# Side-chain chemistry of a minibinder against FlgC

The flagellar basal-body rod protein FlgC presents a long helical surface in which methionines and other nonpolar residues lie among arginines, lysines and acids. A binder has to cover the greasy parts while accommodating the charges beside them. Here a 94-residue minibinder approaches that surface with its long second helix, two further helices and their loops.

Target sequence: MDLFTAMDISASGLRAQRTMMNVISSNIANGRTTRTEDGGPYQRRDVILRERSFEEHLSSVDVEAITTDPTPGERIYDPGNPDADDQGYVTMPNVNLMEEMVNMMNATRAFEANTIAVKSQKDMALKALQIGR

Starting binder sequence: DPNREAIDAAIAKLRGLIEESRAKRDAALGRLSDDSPMRAHVEEAFEIVEEIFQILIRLLEVFREEGVDFRPFAPEFDGTNWGAPLDVFDDVHD

Computed backbone of the complex, before any changes:
């Protein structure tokens, strides 16, 4: 593995991490968004991760899928909200800030794992270049 | 307020990491010629790392604004080696 390949693998893992954190950020930013372009409240999104092996003992974490949580959000009485029904109730997004922080901390473990994988892959690539020179 | 203090400390740590990230990016780019194909890789990696720190800051700002207790998460945050990705490019050169 050359240094450019090791750097491309590193960037790929970091892009997966950015995707996870952008999904969490979107959930947080839309935690009170009662109407999207689809006509209903924002539905939280979730990230499914996959471990991907590069070498015998090296792996990284990648995004397998982004899913939408269909669980209905809470109905609250907010008659001043333009999205309120004729009884004055609004269906809120199904976002929970404590759950999103848990998701963020799980993403930080992926961040550390990707860093270890990146460092190992770079060191192996540099040793291969030294040997071939 | 202990929660606010914990949040503000975490934000300050992340802002320091952003400054370190920018310094390390500039140093790595400074070791490369202007037409090195490595420049794009270095720039992309540091851009992603900085965005991660900025997202964390925004999350913590929402926690502060909404009054959500960060303190249960503070030990794991403090124990994470956030600076490790910054060191990956320390020996990159032409």
């Amino acid at each position: 593995m050359d240094l450019f390949t090791a750097m491309d693998i590193s960037a790929s893992g970091l892009r997966a991490q950015r995707t996870m954190m952008n999904v969490i950020s979107s959930n947080i930013a839309n935690g009170r968004t009662t109407r999207t372009e689809d006509g209903g409240p924002y539905q939280r999104r979730d990230v499914i991760l996959r471990e991907r092996s590069f070498e015998e003992h090296l792996s990284s974490v990648d995004v397998e899928a982004i899913t939408t949580d269909p669980t209905p959000g809470e109905r609250i009485y907010d008659p001043g909200n333009p999205d309120a029904d004729d009884q004055g109730y609004v269906t809120m997004p199904n976002v929970n800030l404590m759950e999103e922080m848990v998701n963020m901390m799980n993403a930080t473990r992926a961040f550390e794992a990707n860093t270890i994988a990146v460092k190992s892959q770079k060191d192996m690539a540099l040793k291969a270049l030294q040997i071939g020179r | 307020d202990p929660n606010r203090e914990a949040i503000d400390a975490a934000i300050a740590k992340l802002r320091g990491l952003i400054e370190e990230s920018r310094a390390k990016r500039d140093a790595a780019l400074g070791r490369l010629s202007d037409d090195s194909p490595m420049r794009a890789h270095v720039e992309e990696a540091f851009e992603i790392v900085e965005e991660i720190f900025q997202i964390l800051i925004r999350l913590l700002e929402v926690f502060r604004e909404e009054g959500v207790d960060f303190r249960p998460f503070a030990p794991e945050f403090d124990g994470t080696n956030w600076g490790a990705p910054l060191d990956v490019f320390d020996d990159v050169h032409d």

The structures and the effect of each change are computed, not measured. Every candidate alters the reference, meaning the best binder so far, and is compared with it.

## Helix 2 and the target's N-terminal helix

Ile52Val: predicted binding improves greatly over the starting design. In the middle of binder helix 2, isoleucine lies against target Gln17, Met21 and Phe111. Valine, one carbon smaller, keeps the two nonpolar partners and gives up Gln17. It may let the helices sit together more comfortably, though the contacts hardly explain so large a gain. This candidate becomes the reference.

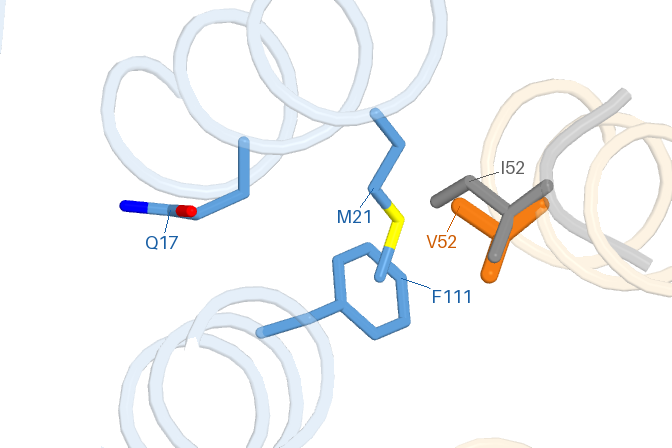
Ile52Val beside target Gln17, Met21 and Phe111, with the old side chain gray, the new one orange and target residues blue. Dashes in these pictures mark polar contacts in a single prediction; a bond that most other predictions lack is treated as absent in the text.

With His41Tyr, binding is expected to fall far below that of the reference. Early in helix 2, histidine touches target Phe4, Met7 and Asp8, whereas tyrosine meets Met7 and Ala11. Contacts also shift farther along the helix, so the larger ring may disturb how the whole helix sits. The binder keeps His41.

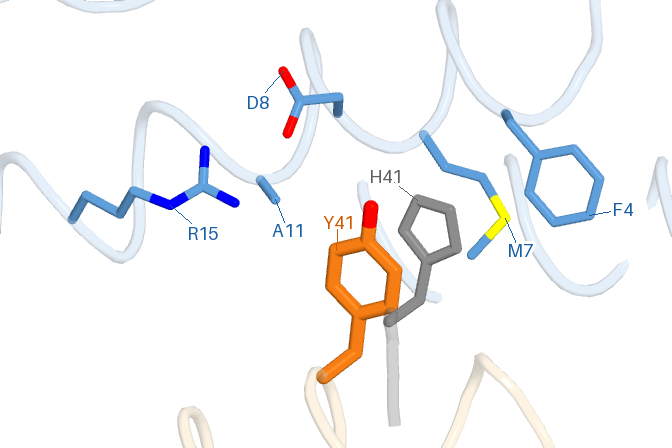
His41Tyr with target Phe4, Met7, Asp8 and Ala11.

Following Glu51Gln and Glu76Gln, the modelled complex is about equally stable. Binder position 51 trades its salt bridge to target Arg18 for a hydrogen bond. Position 76, in helix 3, loses its bridge to target Arg109 but still rests on Met105. Neither negative charge appears essential, and the reference stands.

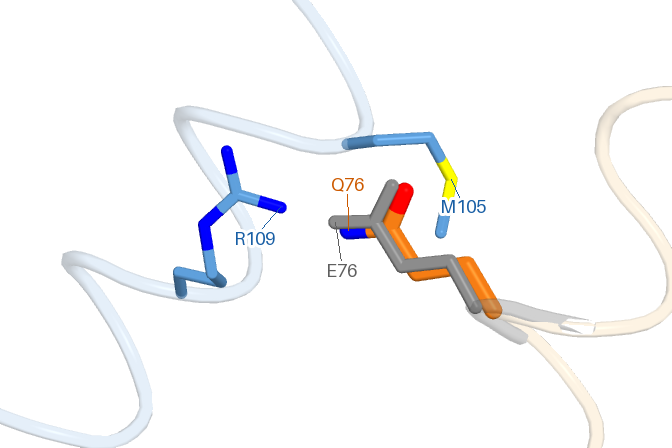
Glu76Gln with target Met105 and Arg109.

In silico, Glu51Arg should lower affinity sharply. Glutamate pairs with target Arg18 and hydrogen-bonds to Asn22, while arginine only grazes Asn22 and Ser25. Since neutral glutamine is tolerated, the likely trouble is a long, positive side chain next to target Arg18, more than the missing salt bridge. The change is dropped.

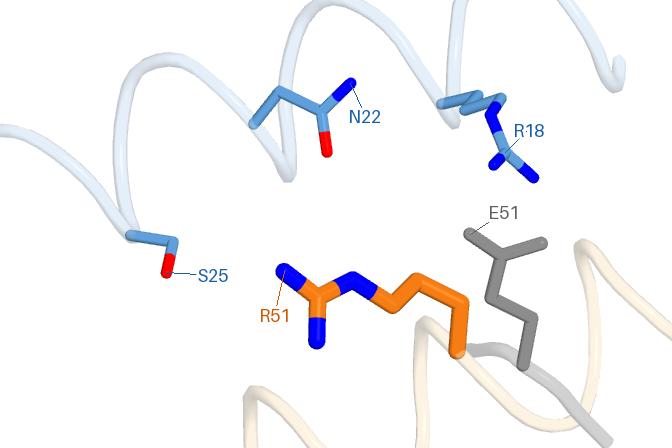
Glu51Arg with target Arg18, Asn22 and Ser25.

## The far end of helix 2

Ala45His with Glu66Arg: computed binding improves over the reference. Binder Ala45 has no lasting contact, and histidine there lightly brushes target Leu14 and Val118. At position 66, glutamate only skims target Arg32, whereas arginine lies against it despite their like charges and hydrogen-bonds to the backbone of target Ile28 and Ala29. Either change could supply the gain, and both are carried forward.

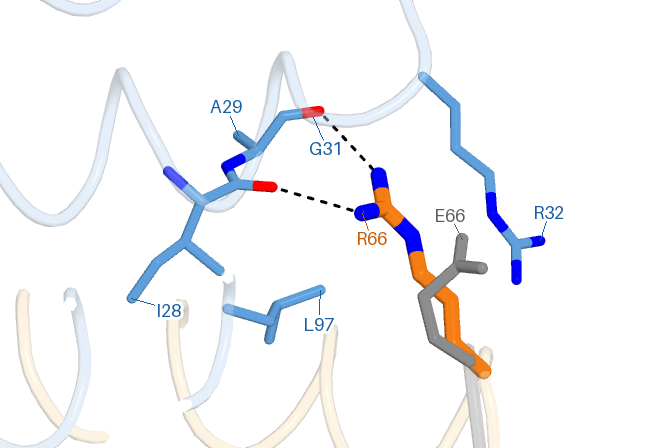
Glu66Arg with target Ile28, Ala29 and Arg32.

Once Arg66Val and Asp94Asn are introduced, binding is expected to stay about level. Valine gives up the arginine's hydrogen bonds and makes only faint contact with target Leu97. At the binder's C-terminus, a backbone hydrogen bond with target Arg133 disappears. These bonds at the edges of the interface seem dispensable. The reference is unchanged.

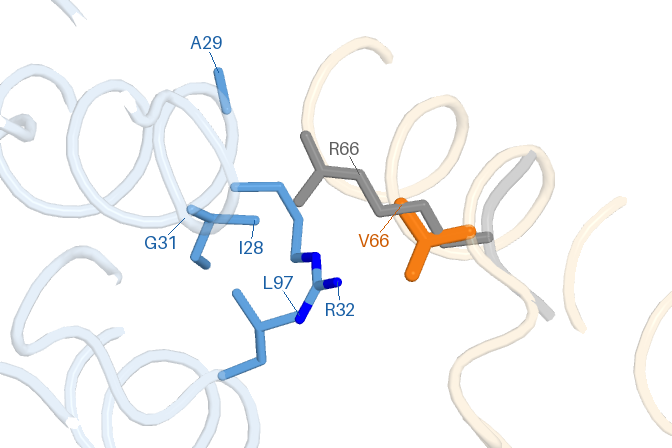
Arg66Val with target Ile28, Ala29, Arg32 and Leu97.

After Arg66Lys, the complex is predicted to be about as stable as before. Lysine keeps the positive charge but loses the backbone hydrogen bonds, scarcely reaching target Ala29 and Arg32. The earlier gain may therefore owe something to binder His45 or to the removal of Glu66, though neither is tested alone. The binder retains Arg66.

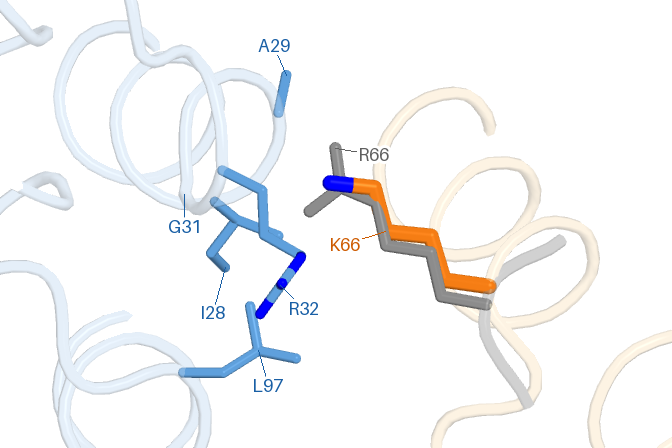
Arg66Lys with target Ile28, Ala29 and Arg32.

## Helices 3 and 4 and the binder's tail

Computationally, Glu51Asp with Pro85Tyr should raise affinity. The shorter acid at position 51 preserves the salt bridge to target Arg18. In helix 4, proline touches target Phe111 and Thr115, while tyrosine lies against Phe111 and Glu112 and hydrogen-bonds to the backbone of Thr108. Nearby, binder Ala84 gains a backbone hydrogen bond to target Thr115, and binder Asp87 a salt bridge to target Lys119. A better seated helix 4 is a plausible cause, but the two changes are not separated here. Both enter the reference.

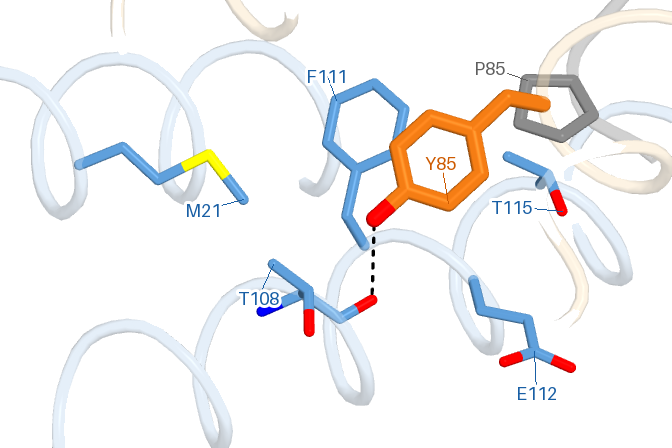
Pro85Tyr with target Thr108, Phe111, Glu112 and Thr115.

Glu76Gln with Asn81Asp: predicted binding holds steady. Glutamine again keeps target Met105 and loses Arg109. In the loop before helix 4, the new aspartate makes closer contact with target Glu112 than asparagine does, placing two acids together. The bridge from binder Asp87 to target Lys119 also goes, so these charges seem to have little net influence. Neither change is kept.

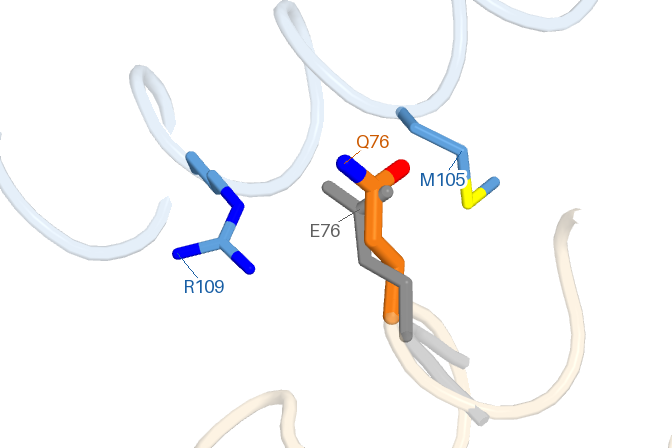
Glu76Gln beside target Met105 and Arg109.

For the Val92Met candidate, binding is expected to roughly match the reference. In the binder's tail, valine contacts target Lys122 and Leu126, and methionine only Leu126. The longer nonpolar chain seems to find nothing more to cover, and valine stays.

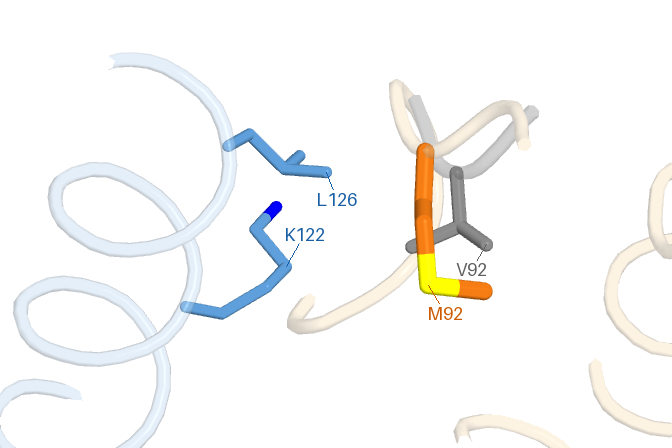
Val92Met with target Lys122 and Leu126.

Following Met38Gly and Val88Met, the modelled complex is less stable. Binder Met38, near the start of helix 2, spans target Phe4, Met7, Lys122 and Leu126, and glycine leaves only a trace of contact with Phe4. At position 88, methionine keeps target Val118 and Lys119 and adds Thr115, but loses a backbone hydrogen bond to Lys122. Lost packing and glycine's weak helix propensity are reasonable suspects, although neither change is isolated. Both are set aside.

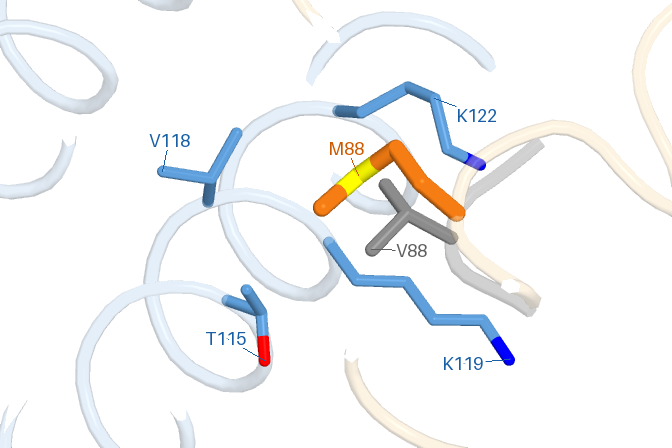
Val88Met with target Thr115, Val118, Lys119 and Lys122.

In silico, Glu76Trp should leave affinity much the same. Tryptophan gives up the salt bridge to target Arg109, spreads over Met101, Met104, Met105 and Thr108, and hydrogen-bonds to that threonine. Meanwhile, binder Leu56, Leu59 and Val62 lose contact with target Thr108, Met104 and Ile28, respectively. The ring may largely be taking over surface that helix 2 already covers. Glutamate remains.

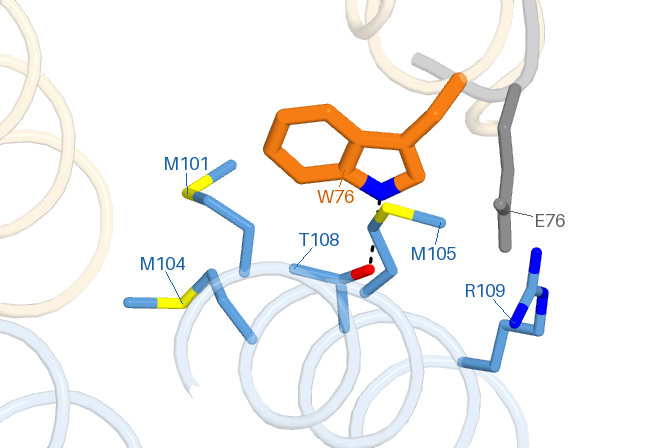
Glu76Trp with target Met101, Met104, Met105, Thr108 and Arg109.

## Charged flanks and nonpolar patches

Asp51Glu with Arg66Phe: computed binding stays close to the reference. Either acid at position 51 pairs with target Arg18. Phenylalanine loses the hydrogen bonds to target Ile28 and Ala29 but rests on Arg32, with a backbone hydrogen bond to it. Restoring glutamate at no evident cost points toward binder Tyr85 as the source of the earlier paired gain, unless the present changes offset each other. Neither is adopted.

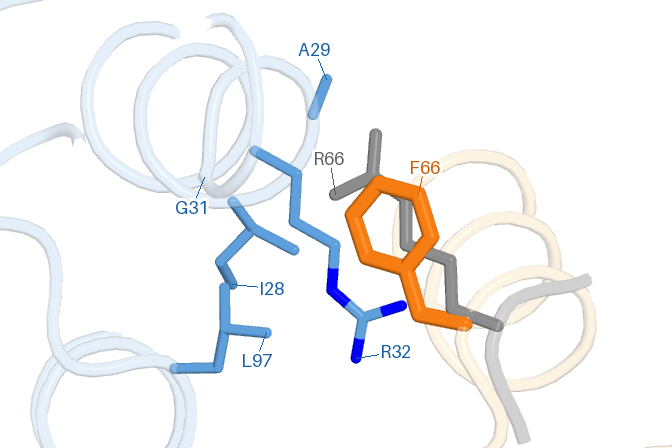
Arg66Phe with target Ile28, Ala29 and Arg32.

With Phe89Asp and Asp91Glu in the tail, binding is expected to decrease. Binder Phe89 touches target Met7 and Lys122, whereas aspartate there abandons Met7 and forms a salt bridge with Lys122. Position 91 exchanges its own bridge to that lysine for a backbone hydrogen bond. Binder Met38, His41 and Val88 also lose nonpolar contacts. The pair seems to relocate a salt bridge at the cost of packing, and it is not retained.

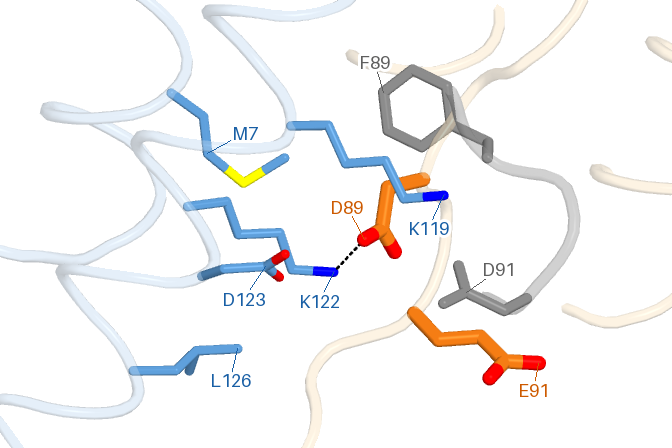
Phe89Asp and Asp91Glu with target Met7, Lys122 and Asp123.

After Ile48Thr, the predicted stability of the complex is essentially unchanged. Both residues at this helix 2 position contact target Leu14, Arg18 and Phe111. Threonine is smaller and more polar, but it shares isoleucine's branching at the beta carbon, which may be enough to preserve the fit. Isoleucine stays.

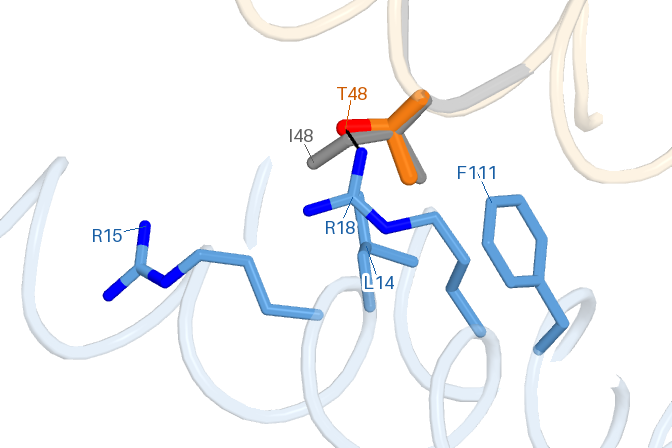
Ile48Thr with target Leu14, Arg18 and Phe111.

By computation, Phe63Val should not appreciably alter affinity. Late in helix 2, phenylalanine reaches target Ile28 and Met101, while valine only just meets Met101. Even a large hydrophobic contact can evidently be spared, perhaps because binder Leu59 covers the same two residues. The reference keeps phenylalanine.

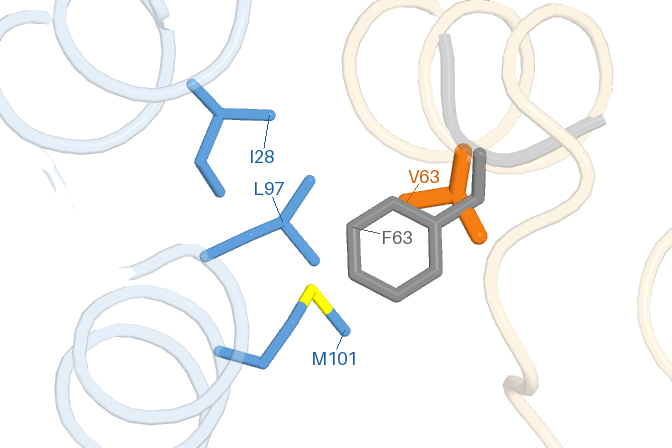
Phe63Val with target Ile28, Leu97 and Met101.

Pro37Thr with His41Met: modelled binding holds steady. Just before helix 2, threonine retains little of proline's contact with target Phe4. Methionine at position 41 keeps target Met7 but also releases Phe4. Losing that contact is thus unlikely to explain the tyrosine result by itself, and a flexible chain may fit where a bulky ring does not. Neither change is carried forward.

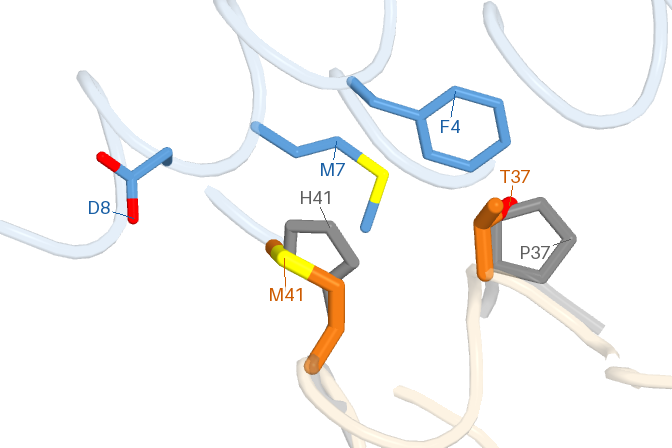
His41Met and Pro37Thr with target Phe4, Met7 and Asp8.

Once Asn81Asp and Tyr85Phe are made, binding is expected to remain about level. Binder Asp81 again sits near the like charge of target Glu112. Phenylalanine cannot make tyrosine's hydrogen bond to target Thr108, yet still lies against Phe111 and Glu112. This suggests that the ring matters more than the hydroxyl. The reference stands.

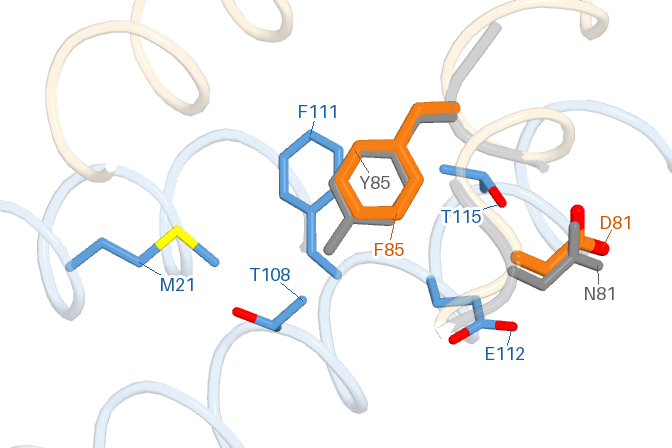
Tyr85Phe and Asn81Asp with target Thr108, Phe111 and Glu112.

Following Leu59Lys and Asp87Asn, the complex is predicted to be far less stable. Binder Leu59, in helix 2, sits among target Ile28, Met101 and Met104. Lysine loses Met101, adds Ile24 and Ser25, and hydrogen-bonds to the backbone of target Met21, probably poor compensation for placing a charge in nonpolar surroundings. Asparagine at position 87 loses the salt bridge to target Lys119. That bridge vanishes in an earlier candidate without evident cost, so Leu59Lys is the likelier cause, though it is not tested alone. Both changes are dropped.

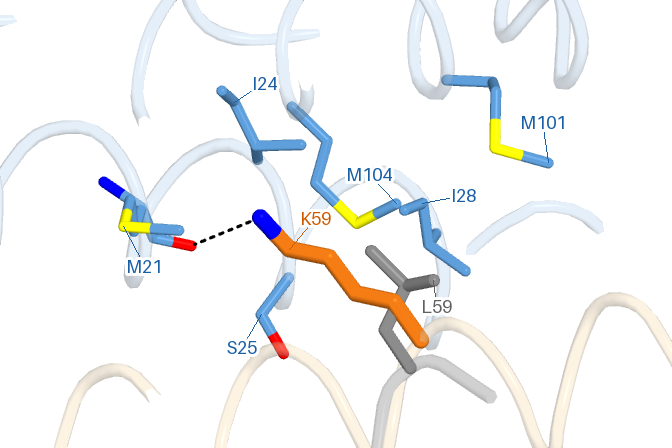
Leu59Lys with target Met21, Ile28, Met101 and Met104.

## The whole interface

The best design of the series carries Ala45His, Glu51Asp, Ile52Val, Glu66Arg and Pro85Tyr. Its interface is modelled with confidence, and its predicted binding is far better than that of the start.

Final binder sequence: DPNREAIDAAIAKLRGLIEESRAKRDAALGRLSDDSPMRAHVEEHFEIVEDVFQILIRLLEVFRERGVDFRPFAPEFDGTNWGAYLDVFDDVHD

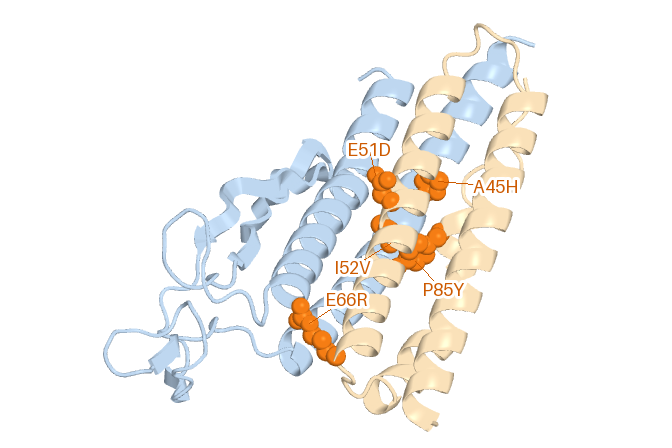
The final complex, with the target pale blue, the binder pale orange and side chains that differ from the start as orange spheres.

The predictions favor a nonpolar face along binder helix 2, with a compact valine at position 52 against target Met21 and Phe111, and leucine at 59 among target Ile28, Met101 and Met104. Position 51, facing target Arg18, suits either acid and tolerates glutamine. Paired changes, which are less conclusive, support an aromatic ring at 85 against target Phe111, and substantial hydrophobic side chains at 38 and 89, where target Met7 and Lys122 meet the binder. Binder His45 and Arg66 are favored as a pair, although position 66 also accepts valine, lysine or phenylalanine.

Binder positions 48, 63, 76 and 92 allow some latitude, and an extra contact or hydrogen bond does not guarantee better predicted binding. The clearest things to avoid are arginine at 51 and tyrosine at 41. The predictions also argue, through paired changes, against a charge at 59 or 89 and against removing the side chain at 38.